# Mutations in a minibinder directed at the thioesterase YigI

The site on the medium/long-chain acyl-CoA thioesterase YigI from Alphaproteobacteria posed a problem of mixed chemistry. Its β-strands and loops placed leucine, valine and phenylalanine among charged and polar side chains, so a binder had to cover nonpolar surface without leaving buried polar groups unpaired.

Target sequence: MTDLTPDARVRASFDKQGLMRTLGATLEAVAPGAVEIALVPGPAVSQQHGFVHAGAVSAIADSAAGYAALTLMPPGAGVLTAEFKINLLAPAAGRRILARGRVVKAGRTLTLAQAEVFSESEGGEKLVALLTATLMAVQGREGVGD

Starting 90-residue binder: SKVRASFWPSGGPESEVELDLDDAYLEAAIQDHYDHEQRFLARLERVHEALVASGKSPDDAQDLLETIEAMKRILAAFEKVLRKFEEHKQ

Here is the predicted structure of the unmutated complex.
Amino acid sequence: MTDLTPDARVRASFDKQGLMRTLGATLEAVAPGAVEIALVPGPAVSQQHGFVHAGAVSAIADSAAGYAALTLMPPGAGVLTAEFKINLLAPAAGRRILARGRVVKAGRTLTLAQAEVFSESEGGEKLVALLTATLMAVQGREGVGD
Amino acid sequence: SKVRASFWPSGGPESEVELDLDDAYLEAAIQDHYDHEQRFLARLERVHEALVASGKSPDDAQDLLETIEAMKRILAAFEKVLRKFEEHKQ
């Protein structure tokens, strides 16, 4: 019996996450310690001034960091965010919003990760948010396991 | 004035992002992120000190120390970015 590959593991968990479905978010890339998640700006994710809502930006940033951490966690472990800090640096708009999550250090108990969020347009990409997070691997908790 | 810089420790050109050094809001947000993570680092250092003093979990103490050092490298990258903003004002 072989465990899921990191890519298959992350995709399975991503497909279960109702929030990503609600946001219309897509899993763009999975590699060891790195995950990219995108969404397309539109009325469903907008805030009162027409930009992408900070909550939607935060959700894809947190998920990108968390799934990046998951790729390095023991087979069968789930991932939970212990805390994160996000700063919204610019209004999020454009053709697509992309969160790039990357592990800084995979510890035994805590994983330190970052995510950068970009607005993409024809002229290139612009940094619109920064997130730093700590993630926990959880194997003995009932109901958690990815 | 726009520059390319990285928030990633030891990041190469592929990790660089464009920053507008004339954007006061951007500078304030980056500073806020840095200040928050400095406080988190201080908390981790206190936990590490307690683990070392207890003598009961040397592997956990070493693991936490490695996380602390990684966090310091992140903060050093932020310091370089913030210095670009400060130097721009002079």

All structures were predicted, and every binding outcome was computed from them rather than measured. Each design mutated the incumbent, the best binder up to that point.

## 1. F7K

Lysine replaced F7, a binder loop residue that rested against target L130. After F7K, the binder was predicted to hold the target far more loosely than the incumbent did. No reliable pose emerged, but a charged amine was probably a poor partner for leucine.

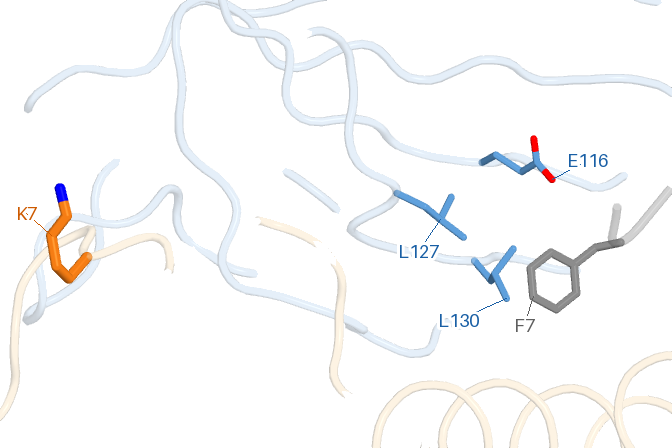
F7K overlaid on the incumbent's pose near target E116, L127 and L130, with the old side chain gray, the new one orange and target residues blue. Only one of the repeated predictions is pictured each time, with dashes for its possible hydrogen bonds; the text follows the consensus of the predictions, so the two can differ.

## 2. Y25V

Y25, in binder helix 1, hydrogen-bonded to the backbone of target L88 and packed against L89. The model indicated that Y25V likely diminished binding greatly. Valine made no consistent target contact, presumably because it was too short and lacked the hydroxyl.

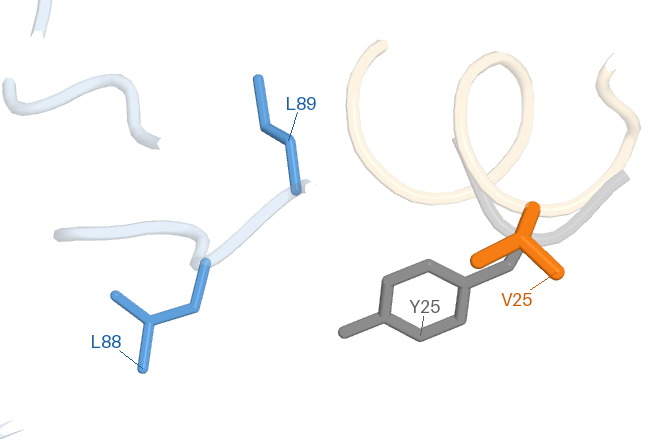
Y25V beside target L88 and L89.

## 3. W8K

The binder's loop residue W8 lay across target R102, V103, V104 and Q114. With W8K, predicted binding weakened sharply. The variant could not be placed with confidence; a slender cation probably could not replace the broad indole, particularly beside an arginine.

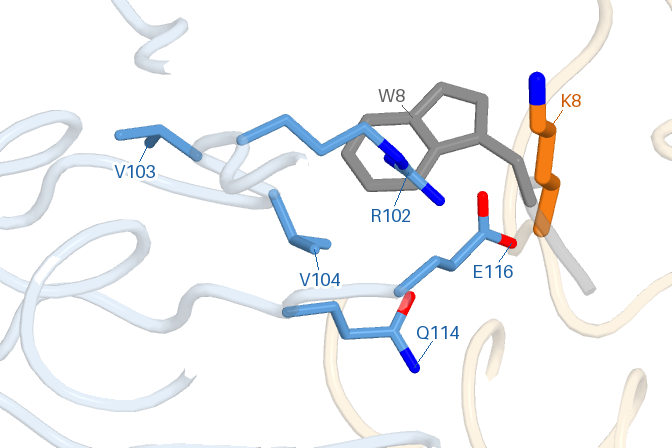
W8K with target R102, V103, V104, Q114 and E116.

## 4. H33E

H33, in binder helix 1, contacted target K85, N87, L130 and L131 and hydrogen-bonded to N87 and T132. Following H33E, the modelled complex showed impaired binding. Glutamate kept both hydrogen bonds but packed only against target T132, and binder D32 lost its bond to target N87. The ring's packing therefore seemed to matter, and new contacts from binder H36, E37 and T67 did not compensate.

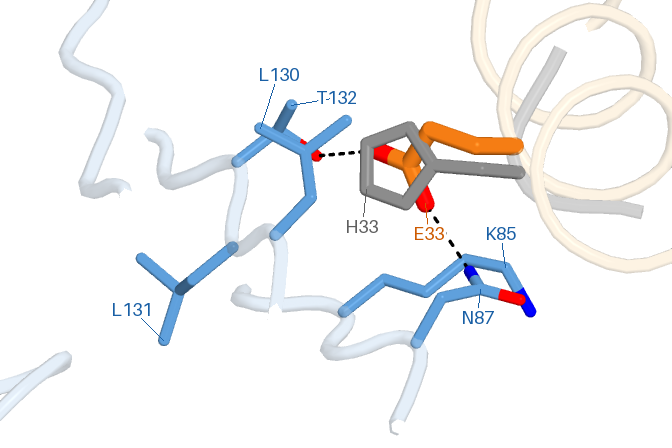
H33E among target K85, N87, L130, L131 and T132.

## 5. I30G

I30, in binder helix 1, had no persistent contact with the target. According to the prediction, the I30G variant bound far worse than the incumbent. No dependable pose was available to explain this, although glycine may have destabilized the helix or its packing within the binder.

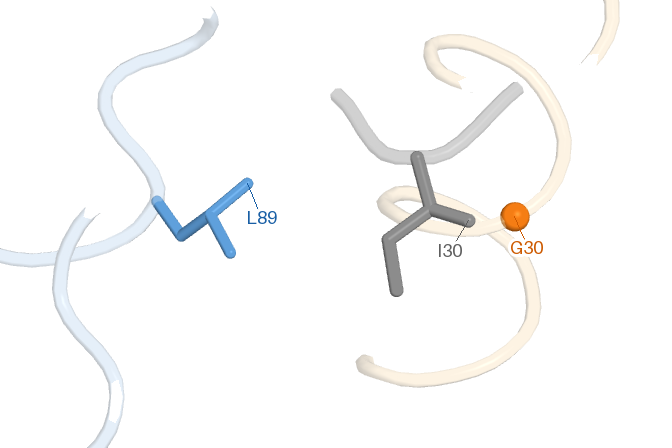
I30G overlaid on the incumbent's pose near target L89.

## 6. F7D

Aspartate replaced the binder's F7 ring, which lay on target L130. Introducing F7D greatly lowered the predicted affinity. The pose was uncertain, as with lysine, and the failure of both charges suggested that losing nonpolar packing was the common cause.

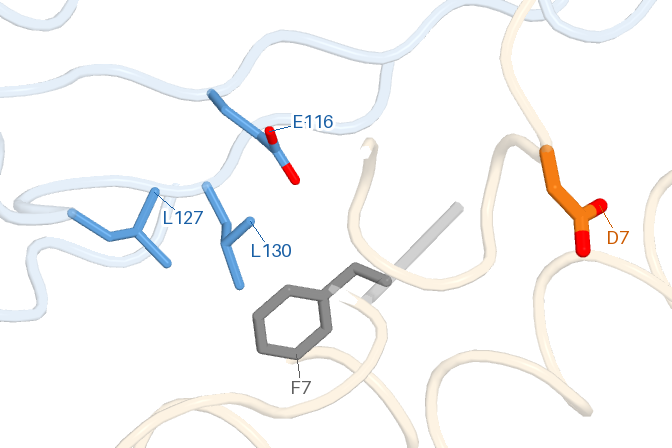
F7D overlaid on the incumbent's pose near target E116, L127 and L130.

## 7. D63W

D63, in binder helix 2, touched target loop residues G107 and R108 and hydrogen-bonded to the latter's backbone. After D63W, the binder was expected to grip the target more loosely. Tryptophan contacted target G107 and L110 and bonded to the L110 backbone, while binder F40, A70 and I74 lost packing on target T134, K105 and Q114, respectively. The bulky ring may have displaced the helices.

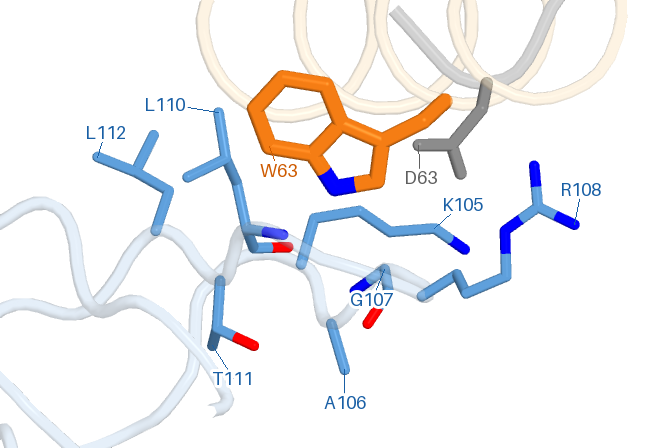
D63W with target K105, G107, R108, L110 and their neighbours.

## 8. D32Q

D32, in binder helix 1, formed a salt bridge with target K85 and a hydrogen bond with N87. By the model's account, D32Q likely reduced binding. Glutamine only grazed target N87, and a new salt bridge between binder R43 and target E83 apparently failed to offset the lost pairing.

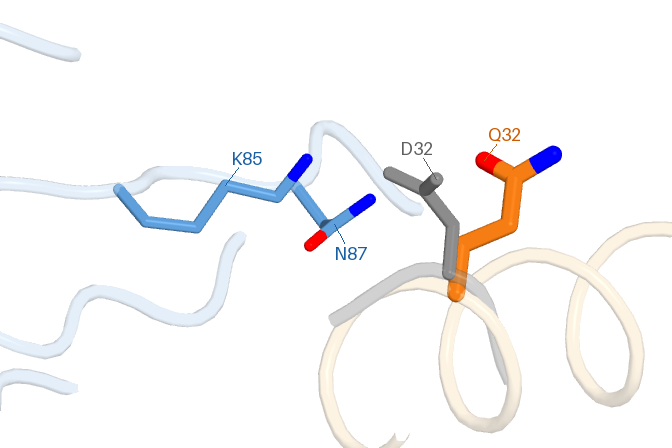
D32Q beside target K85 and N87.

## 9. S15D

S15 occupied a binder loop without consistently touching the target. With S15D, predicted binding improved, and this design replaced the starting sequence as the incumbent. Aspartate formed a salt bridge with target R102, the likely source of the gain. Binder W8 and F40 also gained packing on target E116 and E83, respectively, and binder D63 bonded to the backbone of target T109.

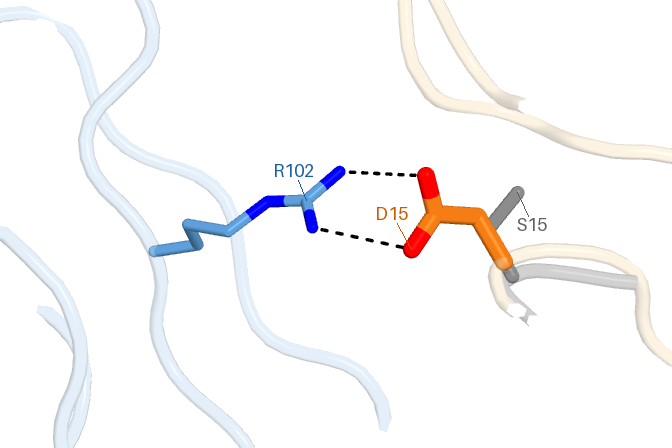
S15D beside target R102.

## 10. P9S

The binder's loop residue P9 brushed target V104 and Q114. Following P9S, the complex showed poorer computed binding. Serine made no lasting contact, and two hydrogen bonds disappeared, from binder A29 to target N87 and from binder D63 to target T109. Proline's rigidity may have organized the loop carrying binder F7 and W8.

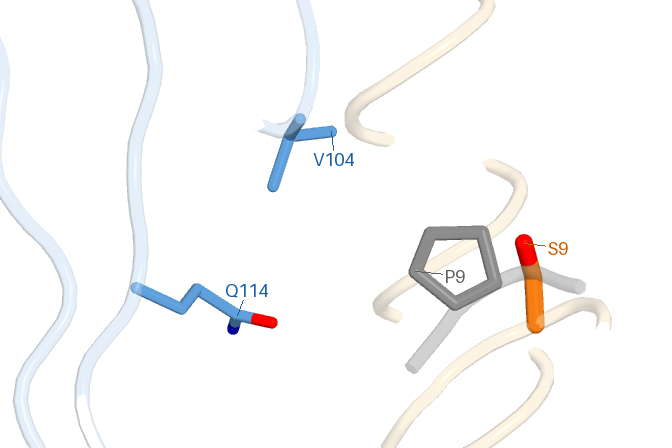
P9S near target V104 and Q114.

## 11. D15G

Glycine replaced the binder's D15, the salt-bridge partner of target R102. The D15G variant was predicted to bind far worse than the incumbent. Glycine merely skimmed target E116, and binder A29, F40 and D63 each lost a contact. Removing the charge pair probably contributed, perhaps compounded by a more flexible loop.

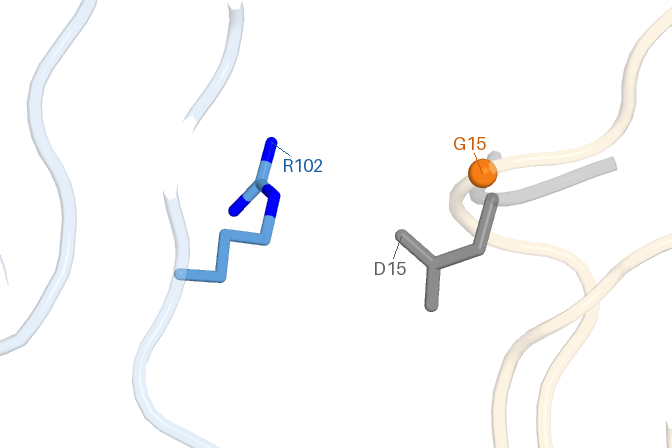
D15G beside target R102.

## 12. A29Q

A29, in binder helix 1, hydrogen-bonded through its backbone to target N87. Introducing A29Q raised the predicted affinity, making S15D+A29Q the incumbent. Glutamine kept the backbone bond, added a side-chain bond to target N87 and packed against L89. Its length and terminal amide seemed suited to this junction of polar and nonpolar surface.

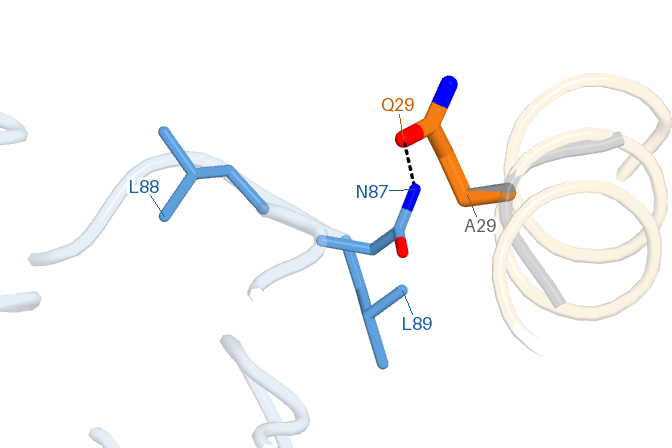
A29Q with target N87, L88 and L89.

## 13. I74M

I74, in binder helix 2, sat against target V104, L112 and Q114. After I74M, the modelled binder held on about as tightly as the incumbent, which was retained. Methionine contacted target V104 and Q114 but not L112. The bond from binder D63 to target T109 vanished, as did a close approach of like charges between binder E37 and target E83, so small effects may have cancelled.

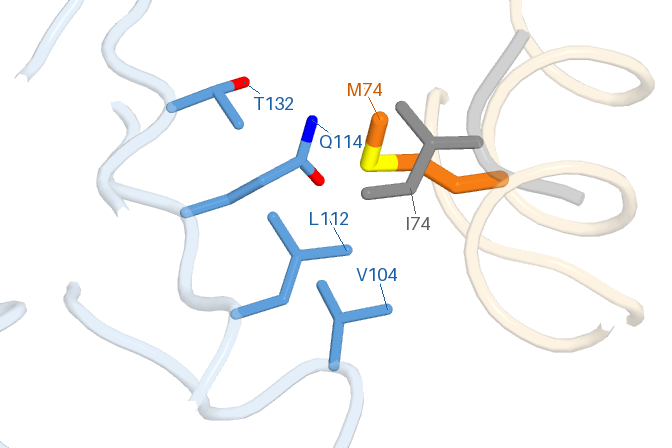
I74M among target V104, L112, Q114 and T132.

## 14. F7G

In the incumbent, binder F7 lay against both target L127 and L130. The prediction suggested that F7G diminished binding severely. No trustworthy pose was obtained, but because glycine introduced no charge, the missing ring was the simplest explanation for all three substitutions at this position.

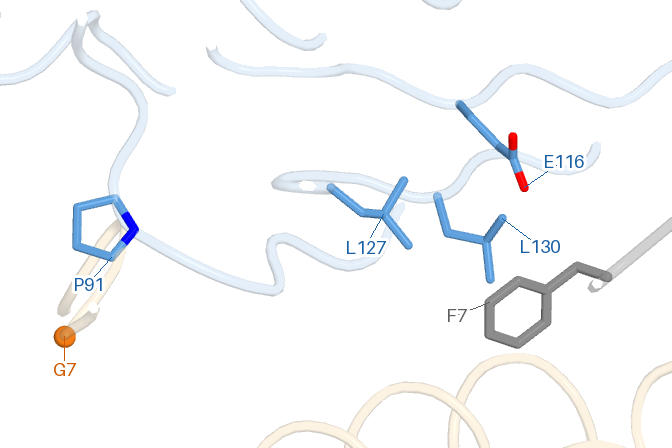
F7G overlaid on the incumbent's pose near target P91, E116, L127 and L130.

## 15. D32Q

In the S15D+A29Q background, binder D32 still paired with target K85 and bonded to N87. With D32Q, computed binding weakened. Glutamine made only glancing contact with those residues, and binder D63 lost its bond to target T109. The agreement between backgrounds supported a role for the negative charge.

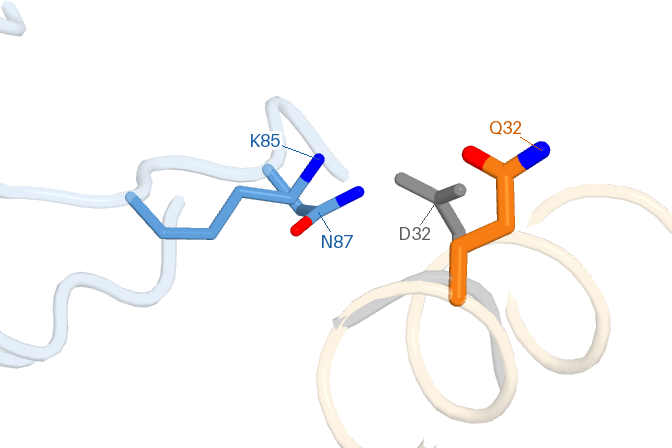
D32Q with target K85 and N87.

## 16. L64V

L64, in binder helix 2, made no sustained target contact. Following L64V, the complex showed improved predicted binding, and the mutation was kept. Valine scarcely reached target L110, which did little to explain the gain. However, binder D63 acquired a salt bridge and a backbone hydrogen bond with target K105, and binder Q29 traded its side-chain bond with target N87 for one with the L88 backbone. Binder H33 and F40 lost packing on target T132 and T134, respectively. The smaller side chain may have let the helices settle differently.

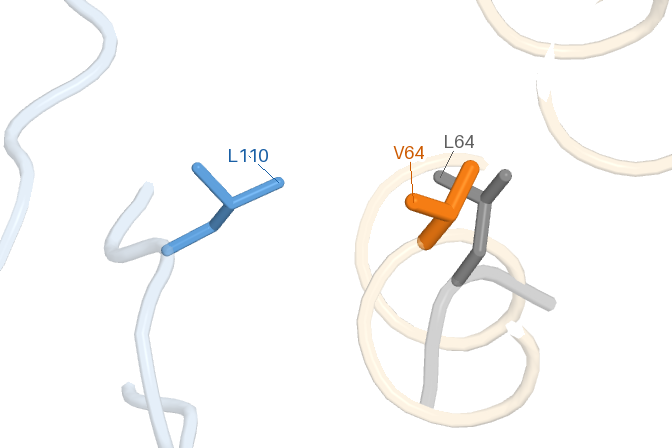
L64V near target L110.

## The best design and the target's preferences

The best design was S15D+A29Q+L64V. It was predicted to bind far better than the starting design, and its interface was modelled with confidence.

Final sequence: SKVRASFWPSGGPEDEVELDLDDAYLEAQIQDHYDHEQRFLARLERVHEALVASGKSPDDAQDVLETIEAMKRILAAFEKVLRKFEEHKQ

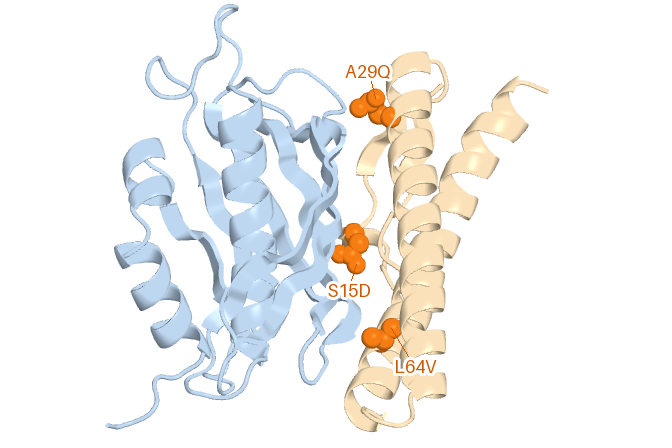
The final complex, with the target pale blue, the binder pale orange and side chains differing from the start as orange spheres.

The predictions favored rings at four binder positions: F7 on target L127 and L130; W8 across target R102, V104, Q114 and E116; Y25 at target L88 and L89; and H33 between target K85 and L130, hydrogen-bonded to N87 and T132. Binder position 74 accepted either isoleucine or methionine against target V104. Binder V17, L26, M71 and F78 supplied further nonpolar contacts but were not varied.

Around this packing, the predictions favored aspartates facing the target's cations, with binder D15, D32 and D63 meeting target R102, K85 and K105, respectively. They also preferred glutamine to alanine at binder position 29, beside target N87 to L89, and valine to leucine at binder position 64.

The predictions disfavored exchanging the binder's interface rings for charged or small residues, neutralizing D15 or D32, and placing tryptophan at position 63. They also favored keeping binder P9 and I30, which made little or no target contact but probably held the contacting residues in place.